# Designing a nanobody against an archaeal thioredoxin-like protein

The target is a thioredoxin-like fold domain-containing protein from Archaea.

Target sequence: MKIEVFHSDPPCKKCQKSSEIAKKVAEEFEDITVEDFGPNDGRFDELGIMMTPTTVIEEQILKQGGVPREEEVRKAIQKFKGD

Starting nanobody, numbered sequentially along the chain: EVQLVESGGGLVQAGDSLRLSCTASGRTISNSIMAWFRQAPGKEREFVSVIRLRRGRTDYADSVRGRFSISADSAKNTVYLQMNSLKPEDTAVYYCAVYFLDSSGLSVFSEDKIHWGQGTQVTVSS

In silico complex, binder last:
Amino acid sequence: MKIEVFHSDPPCKKCQKSSEIAKKVAEEFEDITVEDFGPNDGRFDELGIMMTPTTVIEEQILKQGGVPREEEVRKAIQKFKGD
Amino acid sequence: EVQLVESGGGLVQAGDSLRLSCTASGRTISNSIMAWFRQAPGKEREFVSVIRLRRGRTDYADSVRGRFSISADSAKNTVYLQMNSLKPEDTAVYYCAVYFLDSSGLSVFSEDKIHWGQGTQVTVSS
Repeated sequence: MKIEVFHSDPPCKKCQKSSEIAKKVAEEFEDITVEDFGPNDGRFDELGIMMTPTTVIEEQILKQGGVPREEEVRKAIQKFKGD
Repeated sequence: EVQLVESGGGLVQAGDSLRLSCTASGRTISNSIMAWFRQAPGKEREFVSVIRLRRGRTDYADSVRGRFSISADSAKNTVYLQMNSLKPEDTAVYYCAVYFLDSSGLSVFSEDKIHWGQGTQVTVSS
């Protein structure tokens, strides 16, 4: 399972917090990869990222233009794992 | 200069449907990303839905997935948000946004390129 965090360049405080939350919650589960992306990546356009930070789980936008809550990240992971 | 005008908001009962429209002027939307965001009183603006017009890709916030549908009519330079099974929690000002892609594929994301509409109020009573 892949979590993608999209950040400004350089990463803003909210961007750093979003990445930290994703990594922290991912440790509660097995086989979760967390990657960070800057604005020079075509991945922004492909997924329709218009604001930072944005958190994406399995190619679905969880939160765009803000920091997700840990509960939101956990529920999204559980949904994709079939819980 | 690009201008976005939202319409279709109003007061409805829980379970009702509404269709929002966002019409762009000044520039065609055929090579753009268009999105809906919403903001309830005392809350931060949150993502609702996005459409990438060139390839037709769509996505939704989990809270609206399966109830809301985003679509576009390029001939009318308009994006729609069909909102079904409305809940009181959907009450908010809905904003349309557009981000124009360049043709080179080497675009660098910049919030300066985002254009926002003025918003349309949706109120869902129980």

All structures and changes in binding here are predictions, not measurements.

## 1. V50N

Problem: The binder's Val50, in CDR2, rests against target Gly48. What does V50N do?

Solution: The variant scores below the starting design, which remains the running best. It has no reliable pose, so the cause is unclear.

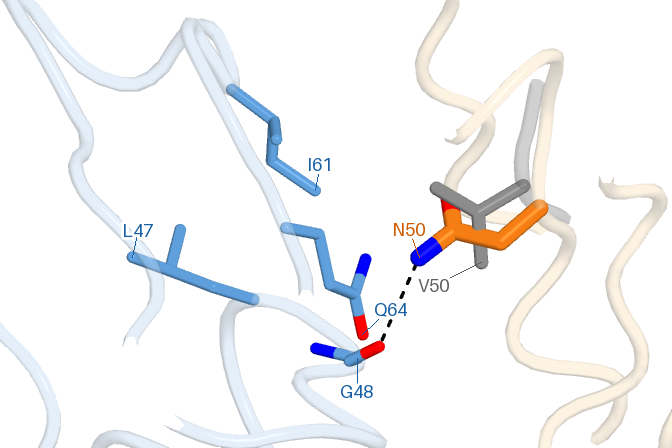
V50N near target Leu47, Gly48, Ile61 and Gln64, with the old side chain gray, the new one orange and target residues blue. Each close-up shows one of several predicted models, with close polar atoms joined by dashes; a bond that most other predictions lack is treated as absent in the text.

## 2. Y99T

Problem: Tyr99, in the binder's CDR3, packs against target Met50. How does Y99T fare?

Solution: It is expected to reduce affinity sharply and is dropped. No dependable pose emerges, but threonine may be too short to replace the ring's contact.

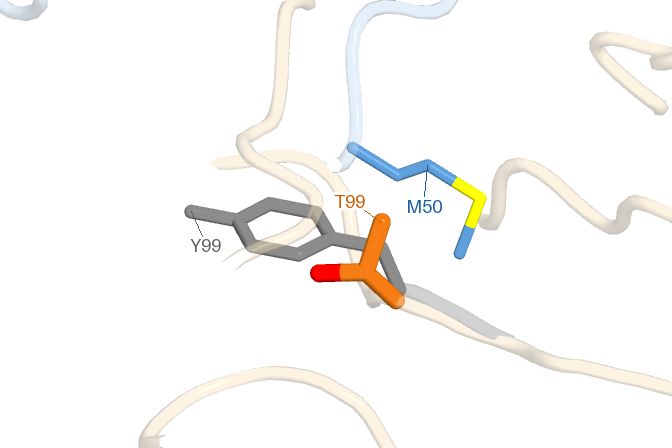
Y99T, overlaid on the earlier pose, beside target Met50.

## 3. D59E and E111Q

Problem: The binder's Asp59 (CDR2) contacts target Gln60 and Ile61, hydrogen-bonding to the latter's backbone. Glu111 (CDR3) grazes target Met51 and Thr52. What follows from D59E with E111Q?

Solution: The pair scores below the running best and is discarded. Its pose is uncertain. A longer side chain at 59 might misplace the hydrogen bond, though either mutation could be responsible.

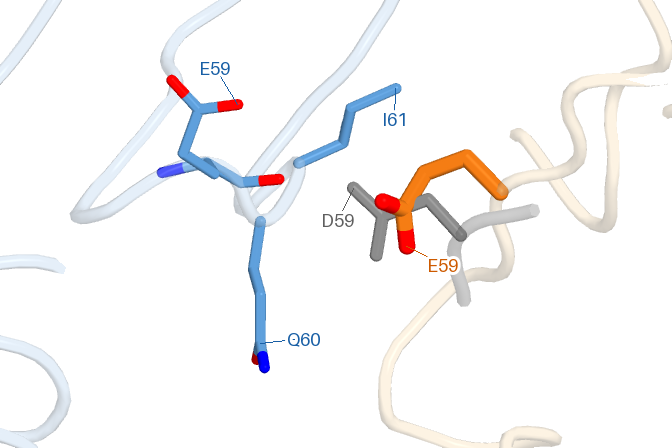
D59E near target Glu59, Gln60 and Ile61.

## 4. I33V, D59I, L101Q and F109H

Problem: The binder's Ile33 (CDR1) lies against target Gly48 and Met50, and Asp59 bonds to target Ile61. In CDR3, Leu101 brushes target Asp45, while Phe109 packs against Pro39, Phe44, Met50, Met51 and Thr52. What if I33V, D59I, L101Q and F109H are combined?

Solution: The variant is expected to reduce affinity and is not kept. It cannot be placed with confidence. Polar histidine may suit the largely nonpolar patch poorly, but it is only one suspect.

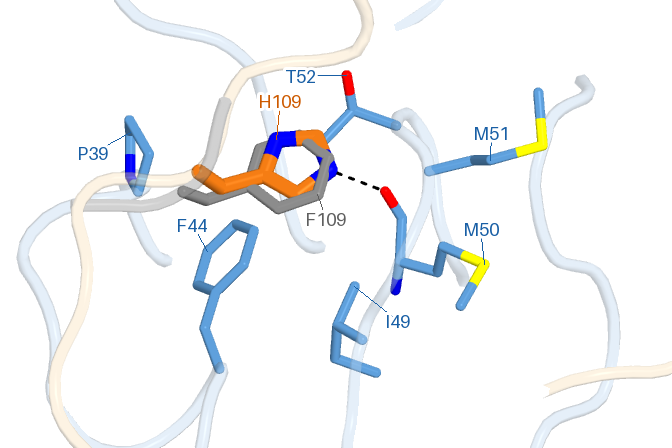
F109H among target Pro39, Phe44, Ile49, Met50, Met51 and Thr52.

## 5. I33R, A35I, R52Y and I114L

Problem: The binder's Ile33, Ala35 (CDR1) and Ile114 (CDR3) all meet target Met50, Ala35 only faintly. Arg52 (CDR2) hydrogen-bonds to the backbone of target Asp45. How do I33R, A35I, R52Y and I114L perform together?

Solution: They score far below the running best, which stands. No trustworthy pose results. Added bulk near target Met50 may cause crowding, though no mutation can be singled out.

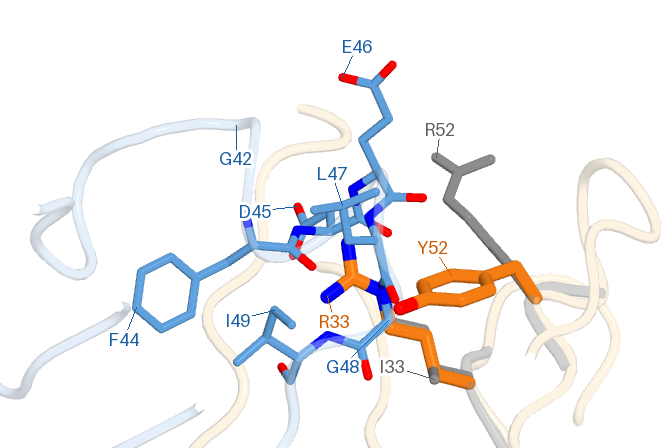
I33R and R52Y, overlaid on the earlier pose, near target Phe44 through Ile49.

## 6. R52A

Problem: R52A trims the binder's arginine that bonds to the backbone of target Asp45. What is the effect?

Solution: It is expected to enhance affinity greatly and becomes the running best. Ala52 only skims target Asp45 and Gly48, so the contacts do not explain the gain. The hydrogen bond appears dispensable.

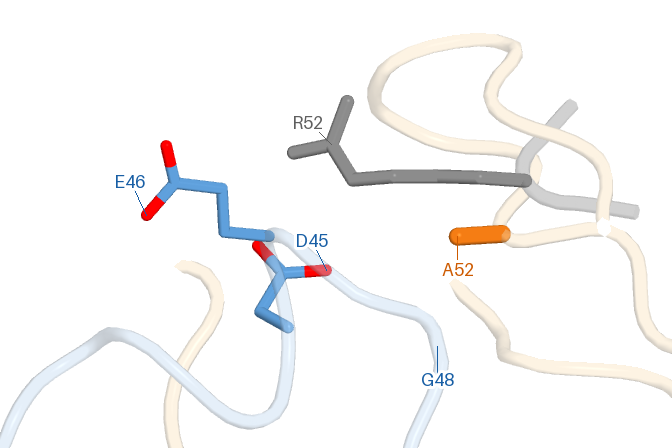
R52A near target Asp45, Glu46 and Gly48.

## 7. I33A

Problem: The binder's Ile33 covers target Gly48 and Met50. What happens with I33A?

Solution: This variant scores below the running best, so isoleucine stays. Alanine scarcely reaches either residue, suggesting that the lost nonpolar packing matters.

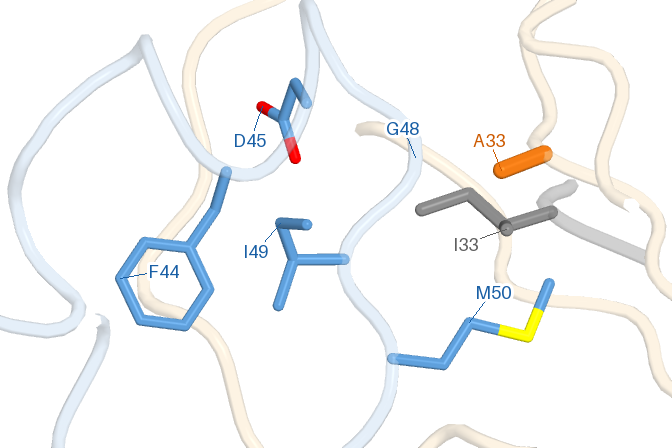
I33A near target Phe44, Asp45, Gly48, Ile49 and Met50.

## 8. Y99R and I114V

Problem: The binder's Tyr99 and Ile114 both lean on target Met50. What do Y99R and I114V do together?

Solution: The pair is expected to enhance affinity, and both mutations join the running best. Arg99 keeps the Met50 contact, forms a salt bridge with target Asp45 and hydrogen-bonds to the backbones of Phe44 and Ile49. Val114 only grazes Met50. Elsewhere, the binder's Ile33 gains contact with Asp45, Phe37 reaches Met50, and Phe109 bonds backbone to backbone with Pro39. Arginine's long, positively tipped side chain plausibly drives the gain, but it is not tested alone.

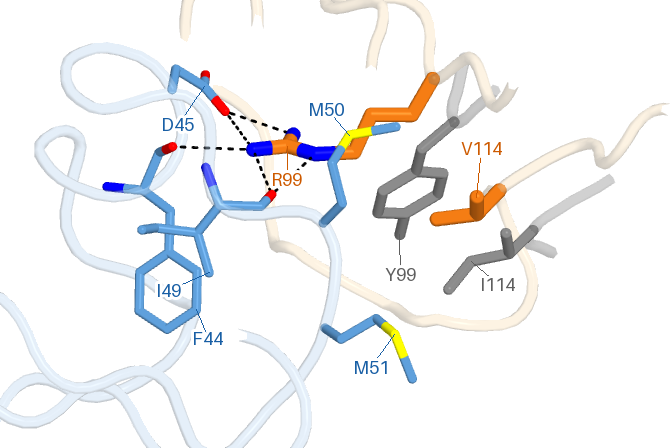
Y99R and I114V near target Phe44, Asp45, Ile49, Met50 and Met51.

## 9. S107N

Problem: Ser107, in the binder's CDR3, hydrogen-bonds to target Asp45. Does S107N change anything?

Solution: The variant scores about level with the running best, and serine is retained. Asparagine bonds to Asp45 too, so either small polar residue seems adequate.

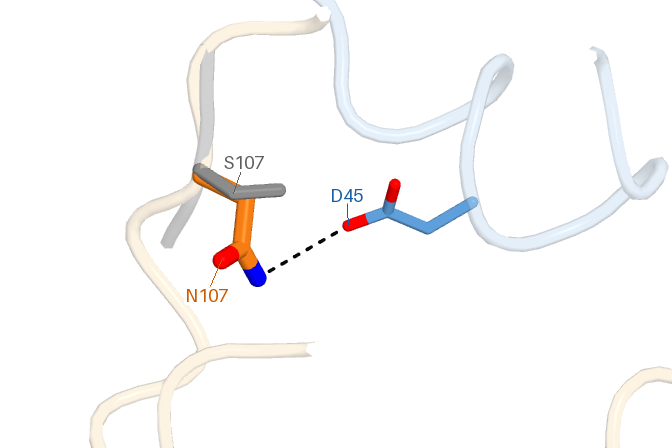
S107N beside target Asp45.

## 10. A52R

Problem: The binder's Ala52 lightly touches target Asp45. What does restoring arginine with A52R do?

Solution: Predicted affinity is essentially unchanged, and alanine stays. Arg52 only brushes target Asp45 and Glu46, without its former hydrogen bond. The large effect in variant 6 therefore seems to depend on context, since positions 99 and 114 have changed in between.

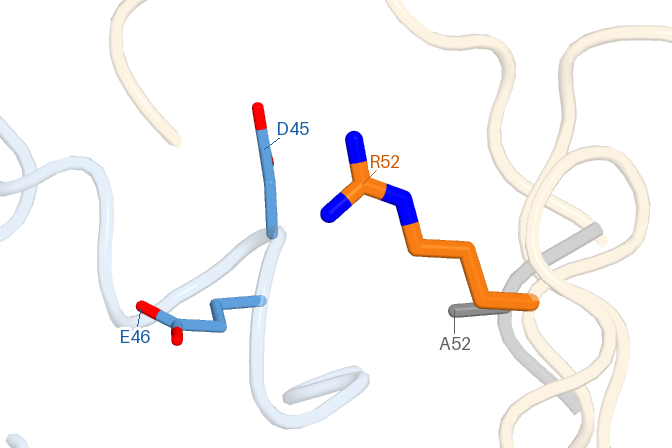
A52R near target Asp45 and Glu46.

## 11. D59P

Problem: The binder's Asp59 contacts target Gln60 and bonds to the backbone of Ile61. How does D59P compare?

Solution: It scores below the running best and is set aside. Pro59 makes no lasting contact, and the binder's Arg57 loses its hold on target Leu47 and Glu59. The binder's Tyr60 picks up those residues and Arg54 bonds to target Asp45, apparently without compensating. Proline cannot donate a hydrogen bond and may shift this stretch of CDR2.

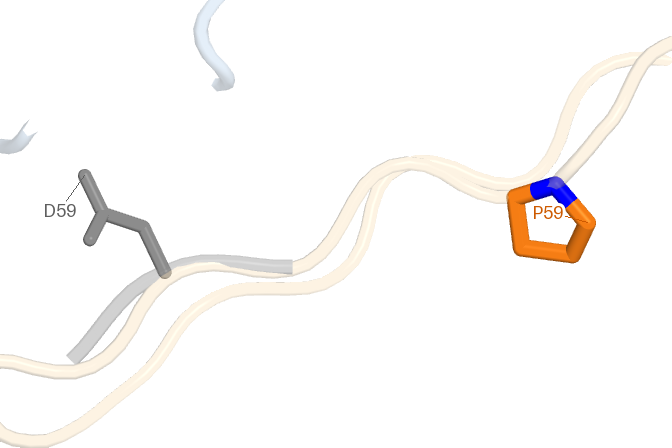
D59P, with the old binder overlaid on the new pose and no target residue near enough to draw.

## 12. V50M, D59E, R99A and V114Y

Problem: The binder's Val50 meets target Gly48, Asp59 bonds to Ile61, Arg99 links Phe44, Asp45, Ile49 and Met50, and Val114 grazes Met50. What comes of V50M, D59E, R99A and V114Y?

Solution: The set is expected to reduce affinity substantially and is abandoned. The pose is unreliable. Alanine cannot supply Arg99's salt bridge, a likely cost, although the other mutations may contribute.

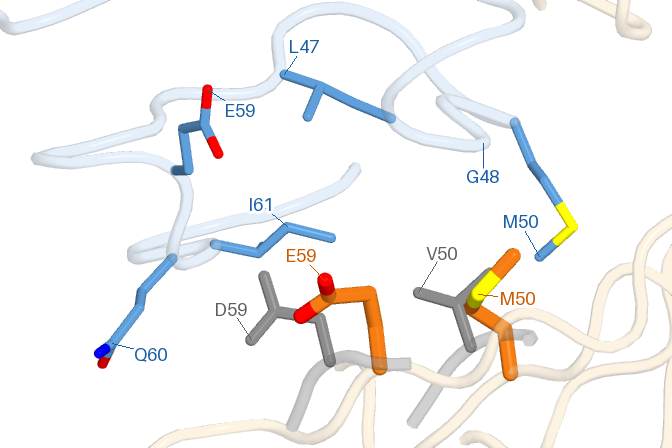
D59E and V50M near target Leu47, Gly48, Met50, Glu59, Gln60 and Ile61.

## 13. V98T

Problem: Val98, in the binder's CDR3, makes glancing contact with target Met50. What does V98T bring?

Solution: It scores on a par with the running best and is not adopted. Threonine, similar in shape, touches Met50 just as faintly, which probably explains the tie.

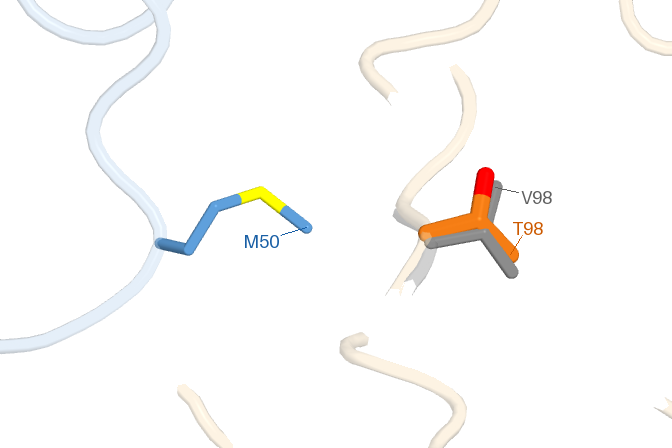
V98T beside target Met50.

## 14. I33W, L101H, F109I and E111L

Problem: The binder's Ile33 and Leu101 now pack against target Asp45, and Phe109 spans the patch from Pro39 to Thr52. Glu111 contacts target Met51 and hydrogen-bonds to Thr52. How do I33W, L101H, F109I and E111L fare?

Solution: The variant scores far below the running best, and none of it carries forward. Ile109 reaches only Pro39, Leu111 packs without hydrogen bonds, and His101 hardly meets Asp45. Trp33 bonds to Asp45's backbone but leaves Met50. The binder's Val50 and Arg57 also lose packing. These combined losses probably outweigh the new bond.

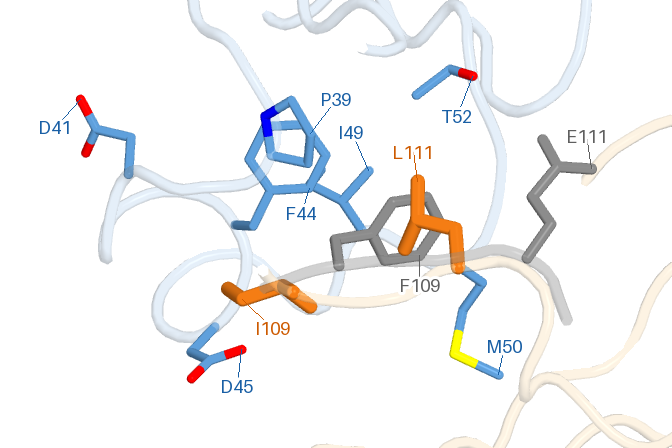
F109I and E111L near target Pro39, Phe44, Met50 and Thr52.

## 15. M34A, V50N, A52T and V108R

Problem: The binder's Met34 (CDR1) has no stable target contact. Val50 rests on target Gly48, Ala52 grazes Asp45, and Val108 (CDR3) packs against Pro39 and Asn40. What results from M34A, V50N, A52T and V108R?

Solution: Together they are expected to enhance affinity, and all enter the running best. Asn50 hydrogen-bonds to the backbones of target Leu47 and Gly48, Arg108 keeps valine's contacts, and Ala34 and Thr52 touch the target only lightly. The binder's Arg57 loses its salt bridge to target Glu59, and Phe47 and Asp59 shed some packing. Asn50's bonds may help, but V50N alone scored below the starting design, so any benefit likely depends on other mutations.

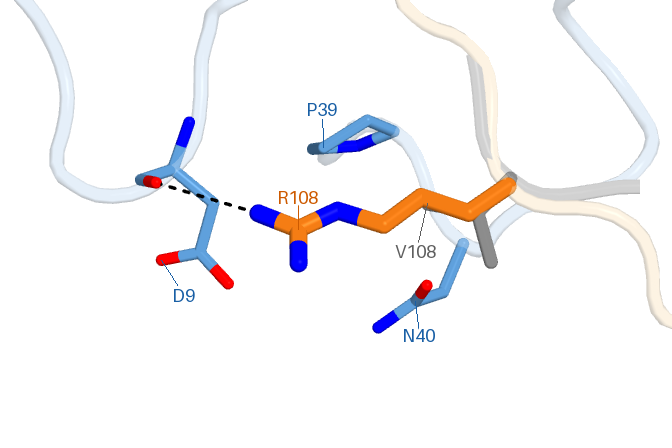
V108R near target Asp9, Pro39 and Asn40.

## 16. F109A and E111V

Problem: The binder's Phe109 covers target Pro39, Phe44, Met50, Met51 and Thr52, while Glu111 bonds to Thr52. What do F109A and E111V do?

Solution: The pair scores below the running best and is left behind. Ala109 retains Pro39 and Phe44 but loses the rest, and Val111 keeps only Met51. Lost ring packing and lost hydrogen bonds could both contribute.

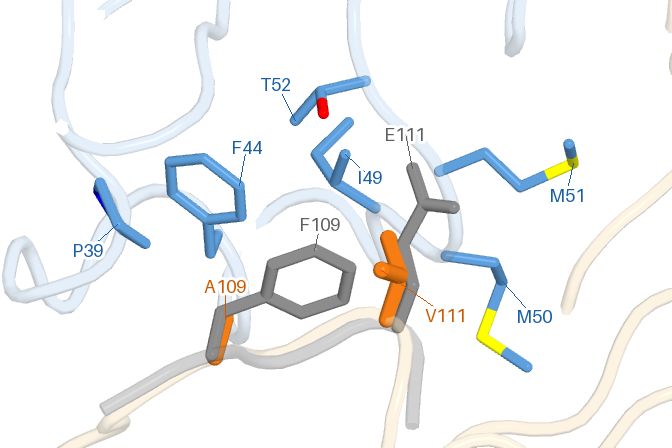
F109A and E111V near target Pro39, Phe44, Met50, Met51 and Thr52.

## 17. R99N and R108T

Problem: The binder's Arg99 bonds to target Phe44, Asp45 and Ile49, and Arg108 lies against Pro39 and Asn40. What is the effect of R99N with R108T?

Solution: A large reduction in affinity is expected, so both arginines stay. Asn99 retains only the packing against target Met50. Thr108 keeps Pro39 and hydrogen-bonds to Asn40, while the binder's Phe109 and Glu111 lose contacts with target Thr52. Losing Arg99's polar network is the likelier cause, though it is not isolated.

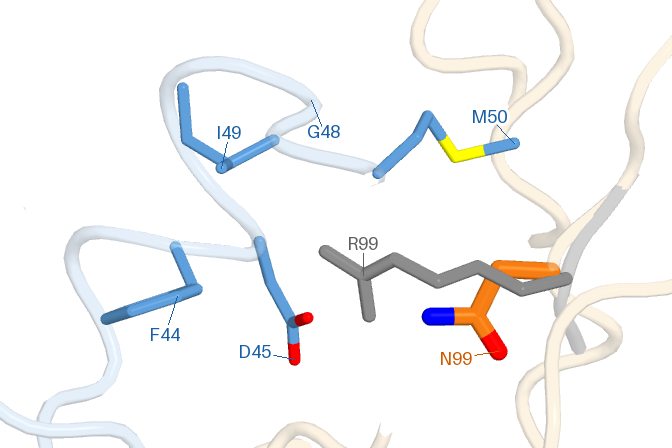
R99N near target Phe44, Asp45, Gly48, Ile49 and Met50.

## What the predictions favor

The best design overall is variant 15, which scores far above the start and has a confidently modelled interface. It carries M34A, V50N, A52T, Y99R, V108R and I114V.

Final sequence: EVQLVESGGGLVQAGDSLRLSCTASGRTISNSIAAWFRQAPGKEREFVSNITLRRGRTDYADSVRGRFSISADSAKNTVYLQMNSLKPEDTAVYYCAVRFLDSSGLSRFSEDKVHWGQGTQVTVSS

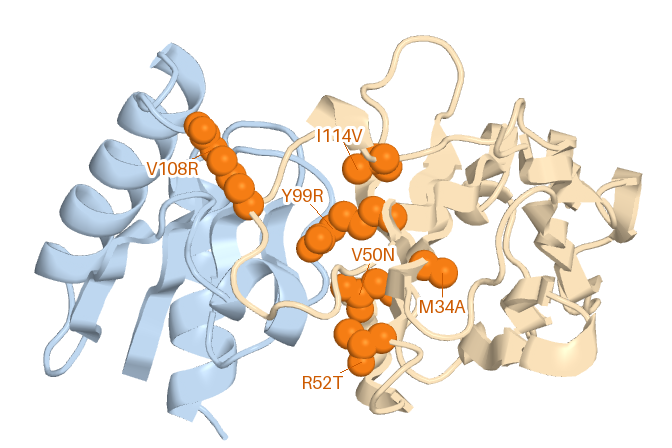
The final complex, with the target pale blue, the binder pale orange and side chains that differ from the start as orange spheres.

The predictions favor nonpolar cover for the target's Met50 and Met51, supplied by the binder's Ile33, Phe37, Phe109, Val114 and Trp116. They also favor polar side chains that reach the target's loop backbone: Arg99, which additionally pairs with Asp45, Glu111 at Thr52 and, in this context, Asn50 at Leu47 and Gly48. The binder's Asp59 holds the target strand at Ile61.

Binder positions 98 and 107 tolerate the conservative swaps tried, while position 52 depends on context. The predictions argue against short side chains at 99, alanine at 33, and replacing Asp59 or Phe109, although much of this evidence comes from combined mutations.